# Antibody recognition of a DUF177 protein

The target is a DUF177 domain-containing protein from Acholeplasmataceae, possibly one domain of it.

Target (residues unprefixed): MKWSLQQLKKFNNEVHEFSYEPNLKARTLETHDILDIKSLHVEGTLKEISFNRFEVLFTITGILVLEDAVTLEEIDYPVDLECEEICDTQMNADEDIYFIEKNTLDLDELVWINIILHKPMRVSNSD

Starting antibody Fv (heavy chain H:, light chain L:, each numbered sequentially): VH: QVQLVQSGAEVKKPGASVKVSCKASGYRINSLDIHWVRQAPGQRLEWMGWIIHGFSSAKYSQKFQGRVTITRDTSASTAYMELSSLRSEDTAVYYCAGSDDEDEPFGYLAYWGQGTLVTVSS VL: DIQMTQSPSTLSASVGDRVTITCRASQSVELYVAWYQQKPGKAPKLLIYDIDKLQSGVPSRFSGSGSGTEFTLTISSLQPDDFATYYCQQEYDSTSTFGQGTKVEIK

Here is the predicted structure of the unmutated complex.
Amino acid sequence: MKWSLQQLKKFNNEVHEFSYEPNLKARTLETHDILDIKSLHVEGTLKEISFNRFEVLFTITGILVLEDAVTLEEIDYPVDLECEEICDTQMNADEDIYFIEKNTLDLDELVWINIILHKPMRVSNSD
Amino acid sequence: QVQLVQSGAEVKKPGASVKVSCKASGYRINSLDIHWVRQAPGQRLEWMGWIIHGFSSAKYSQKFQGRVTITRDTSASTAYMELSSLRSEDTAVYYCAGSDDEDEPFGYLAYWGQGTLVTVSS
Amino acid sequence: DIQMTQSPSTLSASVGDRVTITCRASQSVELYVAWYQQKPGKAPKLLIYDIDKLQSGVPSRFSGSGSGTEFTLTISSLQPDDFATYYCQQEYDSTSTFGQGTKVEIK
Repeated sequence: MKWSLQQLKKFNNEVHEFSYEPNLKARTLETHDILDIKSLHVEGTLKEISFNRFEVLFTITGILVLEDAVTLEEIDYPVDLECEEICDTQMNADEDIYFIEKNTLDLDELVWINIILHKPMRVSNSD
Repeated sequence: QVQLVQSGAEVKKPGASVKVSCKASGYRINSLDIHWVRQAPGQRLEWMGWIIHGFSSAKYSQKFQGRVTITRDTSASTAYMELSSLRSEDTAVYYCAGSDDEDEPFGYLAYWGQGTLVTVSS
Repeated sequence: DIQMTQSPSTLSASVGDRVTITCRASQSVELYVAWYQQKPGKAPKLLIYDIDKLQSGVPSRFSGSGSGTEFTLTISSLQPDDFATYYCQQEYDSTSTFGQGTKVEIK
């Protein structure tokens, strides 16, 4: 799911609710430990908080299939993440922001980054 | 490839409501920006409103604010436009139109339904 | 709402003619302008978006230009398939508006 800056500006004066089910299965090939994604659901809100600067508050729920660090078998790992992203058309190295590149806010990318940031480095049922 | 298929023609009396459906084949309706555009006989295209992909709320033309409701049913891959308090001036062909968020012209009307004739007569 | 005014309302032309249609906005719409072609009994077809970008499958004889408040659709050499009504549209603000249309007829 992507939004253009122009679309976001059209809805810019209030909090806007959104929901979708991202298809990120192909992105698992970028990792060594995420073997599959059984389900993902994202719900959240978007608000322009200043000129071309947006606050995106969202939850990621679903099931990752991870590799057991000991047995190498598949583990169904439930995710339930609460996320906040500040998105801006101007880069700021002193802030933890998402840069809106080519006038496009890529929500799939925000979701993926947060999954990668918050998934366990190692998981095992024998721990 | 997106195909938009609309419900059939309708005849209504003044004061009634009409609900036109727009089914997307080959795509989930939640991934499309859906606009509703009407055209009275011999008249220009008239934009009524739209619903942006992923959002639950719609935006409406000032002319139709309070009479039009645009919704989406993702389980049925269908968008709806309901126009209330119909008048004879509402006789028109009603189009759903939109774009995919992955297509270059998103935000513009790249895909069009076949249109639905709504006739309001006493 | 932003008003979009087209000129001329009707244009008579022959095959091979260069055709120019103008659209004026009541306020600046920056680059957020599209052009559509409509034939009788058919849904409109997108030709040009973002002033000058050609939609996939549209012949290169169609071109767009303009800025701010004044925009132009040009057909460099009119073909028999091009006799239709043409509409401009703005997508700048939270709503959208179409011009009143320009009918291109055979001379």

All structures and binding effects described here come from calculation, not from experiment.

## 1. L:Ser94Leu

L:Ser94, in CDR-L3, rests against Lys10 of the target's helix. Leucine here brings a predicted gain over the starting design, and the mutant becomes the reference. The contact remains with Lys10, whose long hydrocarbon stem probably suits a nonpolar neighbour.

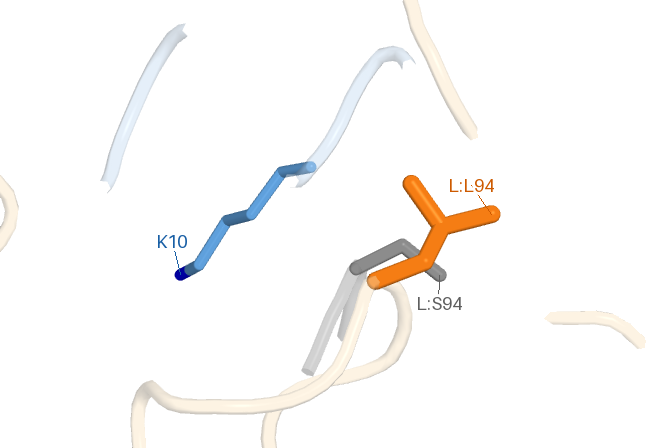
L:Ser94Leu beside Lys10, with the old side chain gray, the new one orange and target residues blue. These views use one predicted model apiece and draw its polar contacts as dashes; the description keeps to bonds found in a majority of the models.

## 2. L:Ser96Leu

Further along that loop, L:Ser96 has no lasting contact with the target. By the model, the leucine mutant is more likely to bind, so it is carried forward. L:Leu96 only grazes Lys10, but H:Ser57 gains a hydrogen bond to His16 and H:Phe106 settles against Gln7, suggesting an indirect benefit.

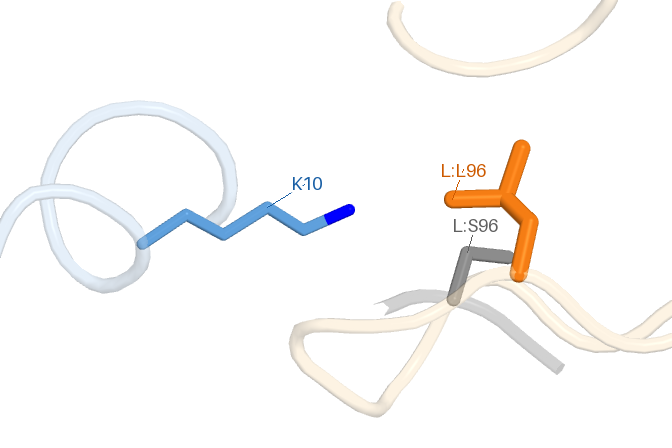
L:Ser96Leu shown with Lys10.

## 3. H:His53Pro

H:His53, in CDR-H2, lies against Met1 and Trp3 and hydrogen-bonds to Trp3 and the Lys2 backbone. Proline gives a predicted loss and is discarded. It keeps the Met1 contact and a main-chain bond to Trp3, but lacks the imidazole's polar bonds and packing on Trp3, which probably accounts for the cost.

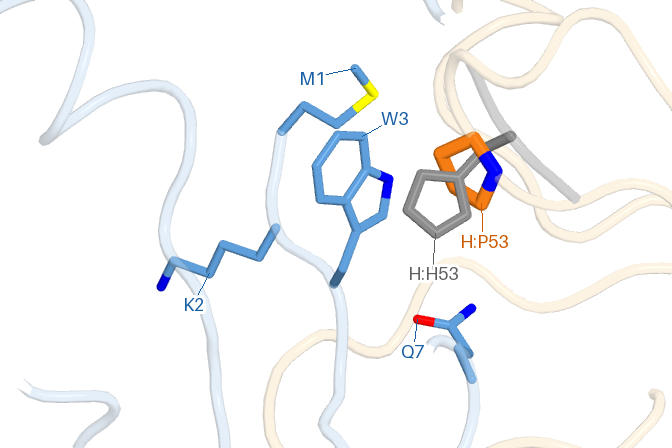
H:His53Pro with Met1, Lys2, Trp3 and Gln7.

## 4. H:His53Phe

The same histidine, bonded to Lys2 and Trp3, now becomes phenylalanine. The predicted loss is large, and the reference stands. No reliable bound arrangement emerges, so contacts cannot be read. Together with the proline result, this suggests that the site needs a ring able to hydrogen-bond.

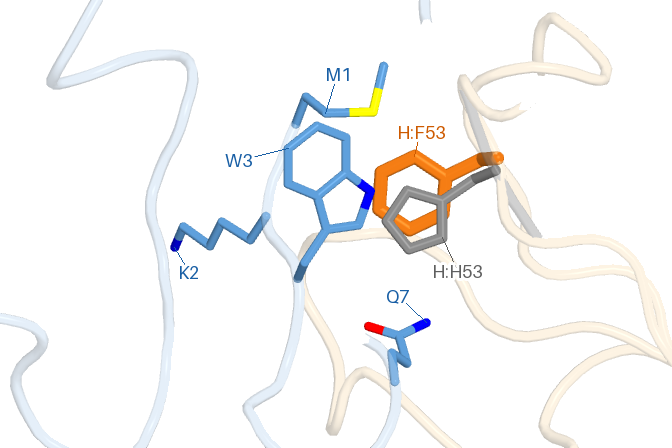
H:His53Phe with Met1, Lys2, Trp3 and Gln7.

## 5. H:Ser31Tyr

H:Ser31, in CDR-H1, makes no persistent target contact. Tyrosine leaves predicted binding essentially unchanged and is not adopted. Its ring reaches Met1 and Tyr20, and it hydrogen-bonds to the Glu21 backbone. The bond from H:Ser57 to His16 disappears, perhaps offsetting these additions.

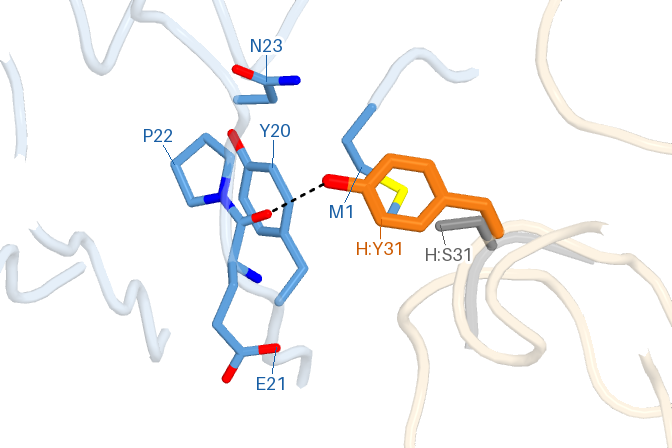
H:Ser31Tyr near Met1, Tyr20, Glu21 and Pro22.

## 6. L:Tyr92Asp

L:Tyr92, in CDR-L3, hydrogen-bonds to Gln6 through its main chain. The aspartate mutant is far less likely to bind, by the model, and is dropped. Both this residue and L:Glu91 lose their backbone bonds to Gln6, and H:Trp50 leaves Gln7. The tyrosine ring may therefore hold the loop in a shape that presents its backbone to the helix.

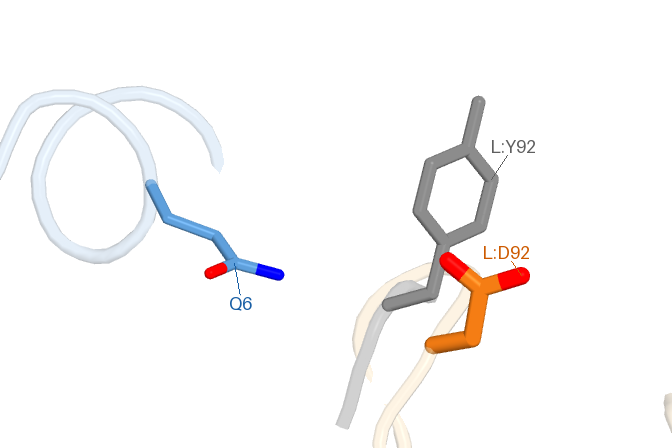
L:Tyr92Asp shown with Gln6.

## 7. H:Ile52Leu, H:Phe106Ala and L:Tyr92Asp

H:Ile52 nestles among Trp3, Gln7 and Phe11, H:Phe106 of CDR-H3 covers Ser4 and Gln7, and L:Tyr92 bonds to Gln6. Changing all three yields a predicted loss, and none is retained. Leucine preserves the isoleucine's contacts, while alanine and aspartate lose touch with the target. New bonds to Gln6 from L:Tyr32 and L:Glu91 may explain why the loss is milder than with L:Tyr92Asp alone.

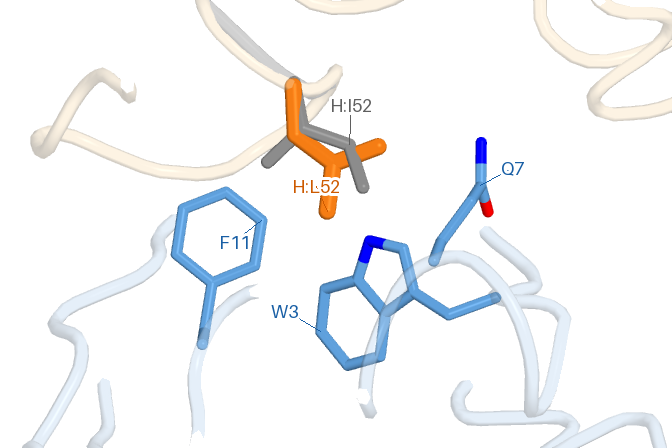
H:Ile52Leu among Trp3, Gln7 and Phe11.

## 8. H:Asp101Met

H:Asp101, in CDR-H3, only brushes Met1 and Lys2. Methionine causes a large predicted loss, so aspartate stays. The new side chain lies against Gln7, while H:Phe106 loses its contact there and H:His53 loses a bond to Trp3. Methionine may displace a useful neighbour, and it also removes a negative charge near Lys2.

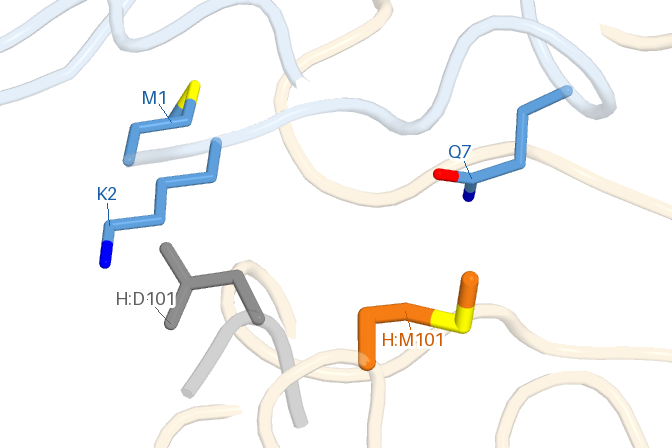
H:Asp101Met with Met1, Lys2 and Gln7.

## 9. H:Lys59Arg, L:Tyr32Leu and L:Leu94Gln

H:Lys59 of CDR-H2 touches Phe11 and forms a salt bridge with Glu14, L:Tyr32 of CDR-L1 leans on Gln6, and L:Leu94 meets Lys10. The model finds this mutant much less likely to bind, and it is set aside. Arginine reproduces the lysine's contacts, and glutamine stays against Lys10, adding a bond to its backbone. L:Leu32, however, loses Gln6, and the L:Glu91 backbone releases Gln6 and Lys10. A weakened hold on the helix is the likely cause, though this mutant alone cannot apportion blame.

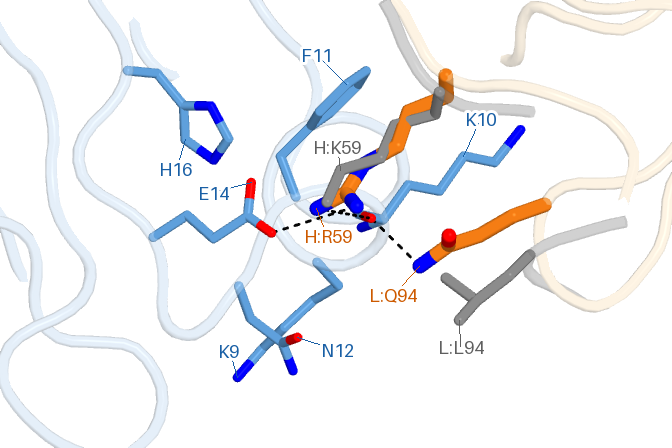
H:Lys59Arg and L:Leu94Gln near Lys10, Phe11 and Glu14.

## 10. H:Asp33Thr

H:Asp33, in CDR-H1, hydrogen-bonds to Gln7. With threonine the prediction is about level, and the reference is unchanged. The Gln7 bond fades to a slight touch, while H:Asp101 and H:Glu102 gain bonds to the backbone of Lys2 and Met1, respectively. These may be balanced by lost packing of H:Ile52 on Trp3 and H:Phe106 on Gln7.

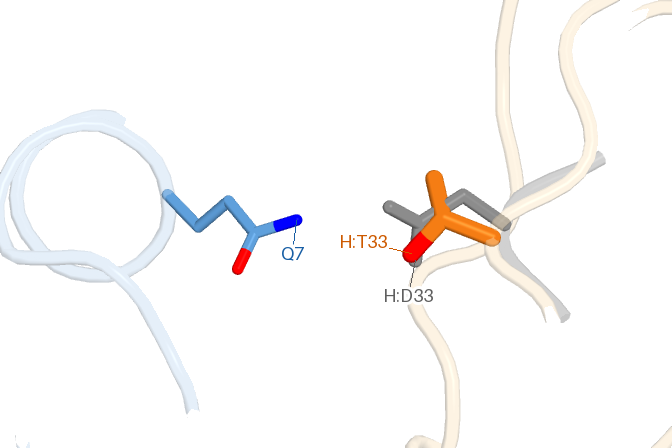
H:Asp33Thr beside Gln7.

## 11. L:Tyr32Leu

L:Tyr32, which lies against Gln6, is now mutated alone. A large predicted loss follows, and the tyrosine is kept. Leucine makes no stable target contact, and H:Trp50 comes away from Gln7 and Lys10, although L:Asp93 gains a salt bridge to Lys10. The broad ring probably helps seat the helix, and its removal could suffice to explain mutant 9.

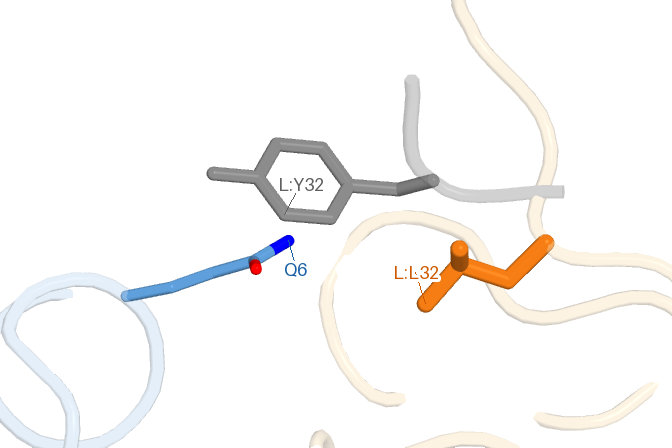
L:Tyr32Leu shown with Gln6.

## 12. L:Tyr92Gln

Glutamine replaces L:Tyr92, whose backbone bonds to Gln6. By the model, binding becomes far less likely, and the mutation is rejected. Position 92 disengages, the L:Glu91 backbone loses Gln6 and Lys10, and H:Trp50 loses Gln7. Because a neutral residue fares like aspartate, the missing ring is a better explanation than charge.

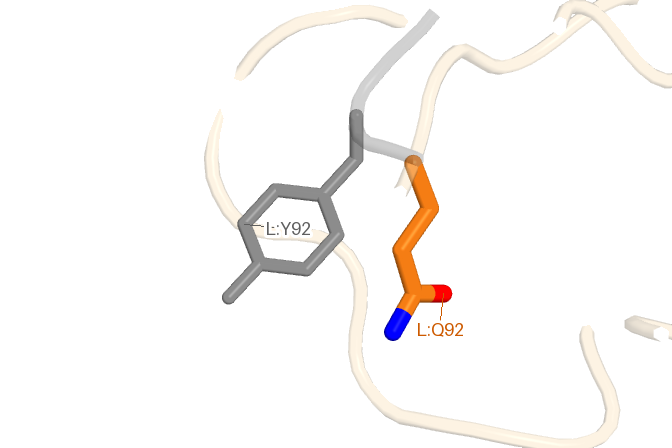
L:Tyr92Gln, with the old binder laid onto the new pose and no target residue close enough to draw.

## 13. H:Ile52Leu, H:His53Pro and L:Tyr92Asp

These mutations alter H:Ile52 among Trp3, Gln7 and Phe11, H:His53 against Met1, Lys2 and Trp3, and L:Tyr92 at Gln6. The combination produces a large predicted loss and goes no further. Neither H:Leu52 nor H:Pro53 packs against Trp3, and the CDR-L3 backbone bonds to the helix vanish. Both regions appear weakened, consistent with the separate proline and aspartate mutants.

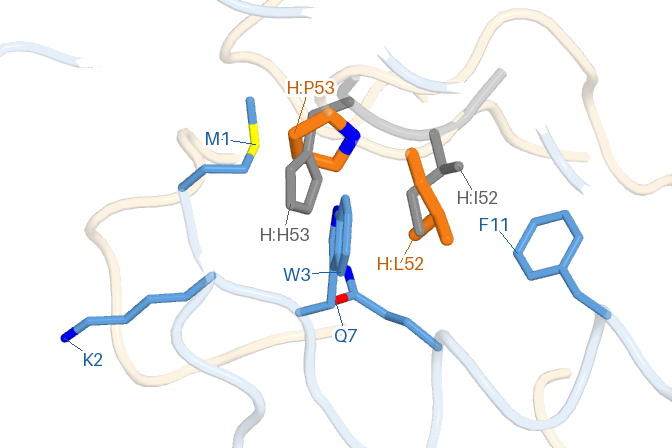
H:Ile52Leu and H:His53Pro with Met1, Lys2, Trp3, Gln7 and Phe11.

## 14. H:Ser31Tyr, H:Ile52Leu and H:Gly107Asp

H:Ser31 has no regular target partner, H:Ile52 contacts Trp3, Gln7 and Phe11, and H:Gly107 of CDR-H3 skims Gln7. Together the mutations give a predicted gain, making this the new reference. Tyrosine again reaches Met1, Tyr20 and the Glu21 backbone, leucine keeps the isoleucine's partners, and aspartate forms a salt bridge with Lys10. The charge pairing plausibly helps, and tyrosine alone was neutral, but no single mutation can be credited.

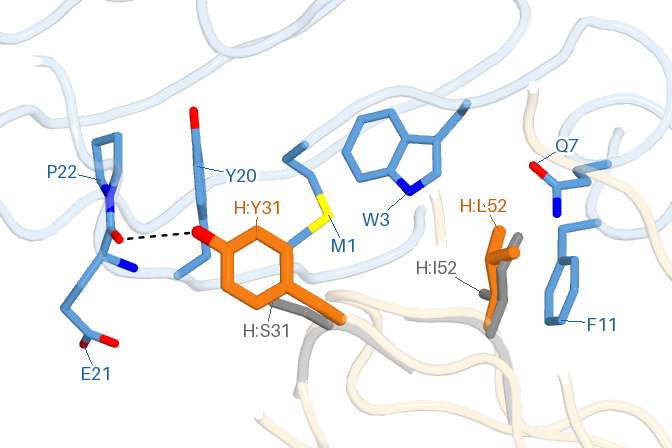
H:Ser31Tyr and H:Ile52Leu with Met1, Trp3, Phe11, Tyr20 and Glu21.

## 15. H:Asp33Ser

H:Asp33 still hydrogen-bonds to Gln7 in the new reference. The serine mutant is more likely to bind, by the model, and takes over as reference. Serine scarcely reaches Gln7, but H:Asp101 now lies against Met1 and pairs backbones with Lys2, and H:Arg28 forms a salt bridge with Glu21. A smaller residue may let the loops settle closer. Threonine was neutral, though in a different background.

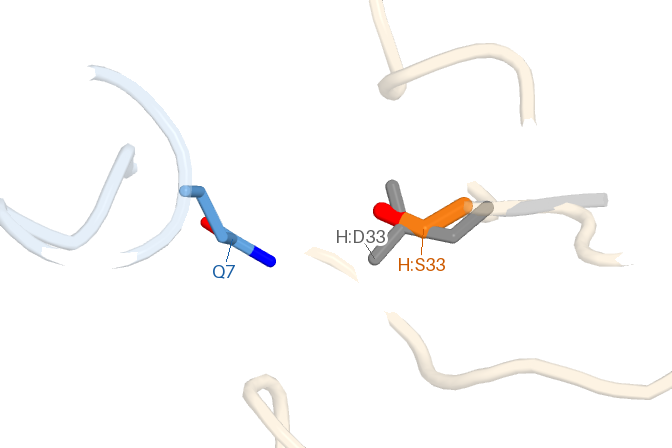
H:Asp33Ser beside Gln7.

## 16. H:Ser33Arg, H:Ser56Met and H:Asp101Thr

H:Ser33 lightly touches Gln7, H:Ser56 of CDR-H2 pairs backbones with Glu17, and H:Asp101 engages Met1 and Lys2. The result is a large predicted loss, and the reference holds. Methionine keeps the backbone bond and adds packing on Glu17 and Phe18, but arginine gains nothing and threonine gives up Met1 and Lys2. H:Tyr31, H:Trp50 and H:Phe55 also lose Tyr20, Gln7 and Phe18, respectively. Crowding and removal of the aspartate are both possible causes.

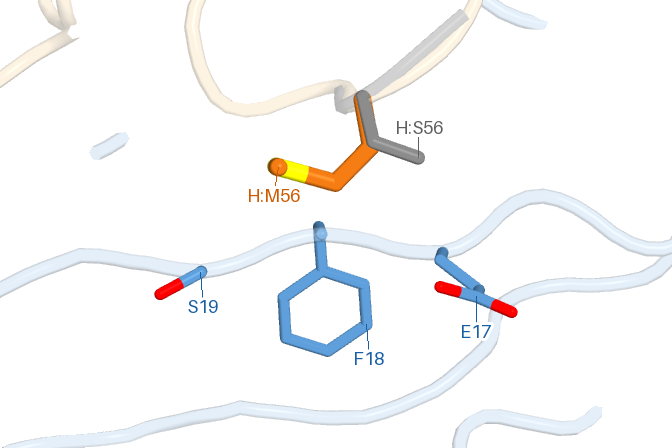
H:Ser56Met alongside Glu17, Phe18 and Ser19.

## 17. H:Phe106Tyr

H:Phe106 covers Ser4 and Gln7 and bonds to Gln7 through its backbone. Adding a hydroxyl makes no appreciable predicted difference, so phenylalanine remains. Tyrosine keeps the Ser4 contact and the backbone bond, and trades packing on Gln7 for a hydrogen bond to Thr104, apparently an even exchange.

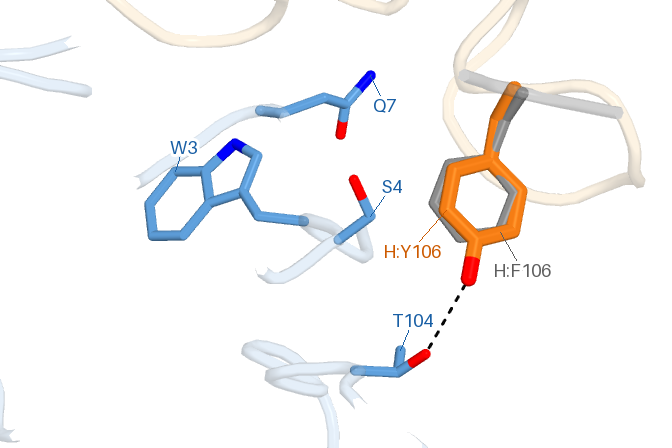
H:Phe106Tyr with Trp3, Ser4, Gln7 and Thr104.

## What the predictions favour

Mutant 15 is the best design, with a large predicted gain over the start and a confidently modelled interface. It carries H:Ser31Tyr, H:Asp33Ser, H:Ile52Leu, H:Gly107Asp, L:Ser94Leu and L:Ser96Leu.

Final sequence: VH: QVQLVQSGAEVKKPGASVKVSCKASGYRINYLSIHWVRQAPGQRLEWMGWILHGFSSAKYSQKFQGRVTITRDTSASTAYMELSSLRSEDTAVYYCAGSDDEDEPFDYLAYWGQGTLVTVSS VL: DIQMTQSPSTLSASVGDRVTITCRASQSVELYVAWYQQKPGKAPKLLIYDIDKLQSGVPSRFSGSGSGTEFTLTISSLQPDDFATYYCQQEYDLTLTFGQGTKVEIK

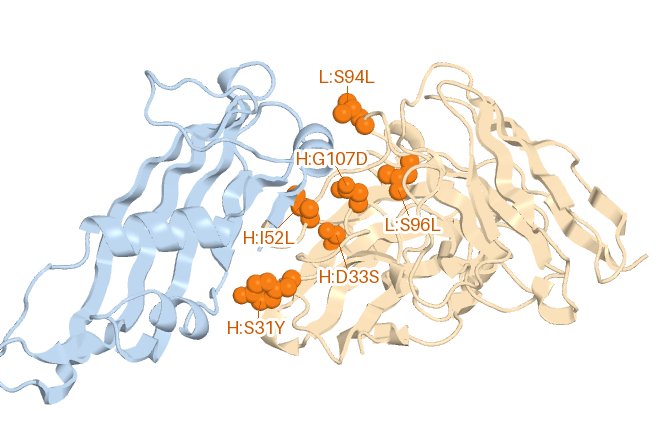
The final complex, with the target pale blue, the binder pale orange and side chains that differ from the start as orange spheres.

On the target's strands and the adjoining Phe11, the predictions favour nonpolar packing edged with hydrogen bonds. H:Trp50, H:Leu52 and H:Phe55 gather around Phe11, the latter two also covering Trp3, while H:Asn30, H:Gly54 and H:Ser56 bond to the backbone at Ser19 and Glu17. The target's N-terminus is best served by histidine at H:53 and aspartate at H:101.

Along the helix, the model prefers tyrosines at L:32 and L:92 for engaging Gln6, an aromatic ring at H:106 and a small residue at H:33 near Gln7, and leucines at L:94 and L:96 near Lys10. L:Glu91 supplies the salt bridge to Lys10, while H:Asp107 bonds to Ser4 in the final model.

The predictions argue against proline or phenylalanine at H:53, methionine at H:101, and stripping the ring from L:32 or L:92. Added contacts seem to help only when the existing hold on the helix and N-terminal strand survives.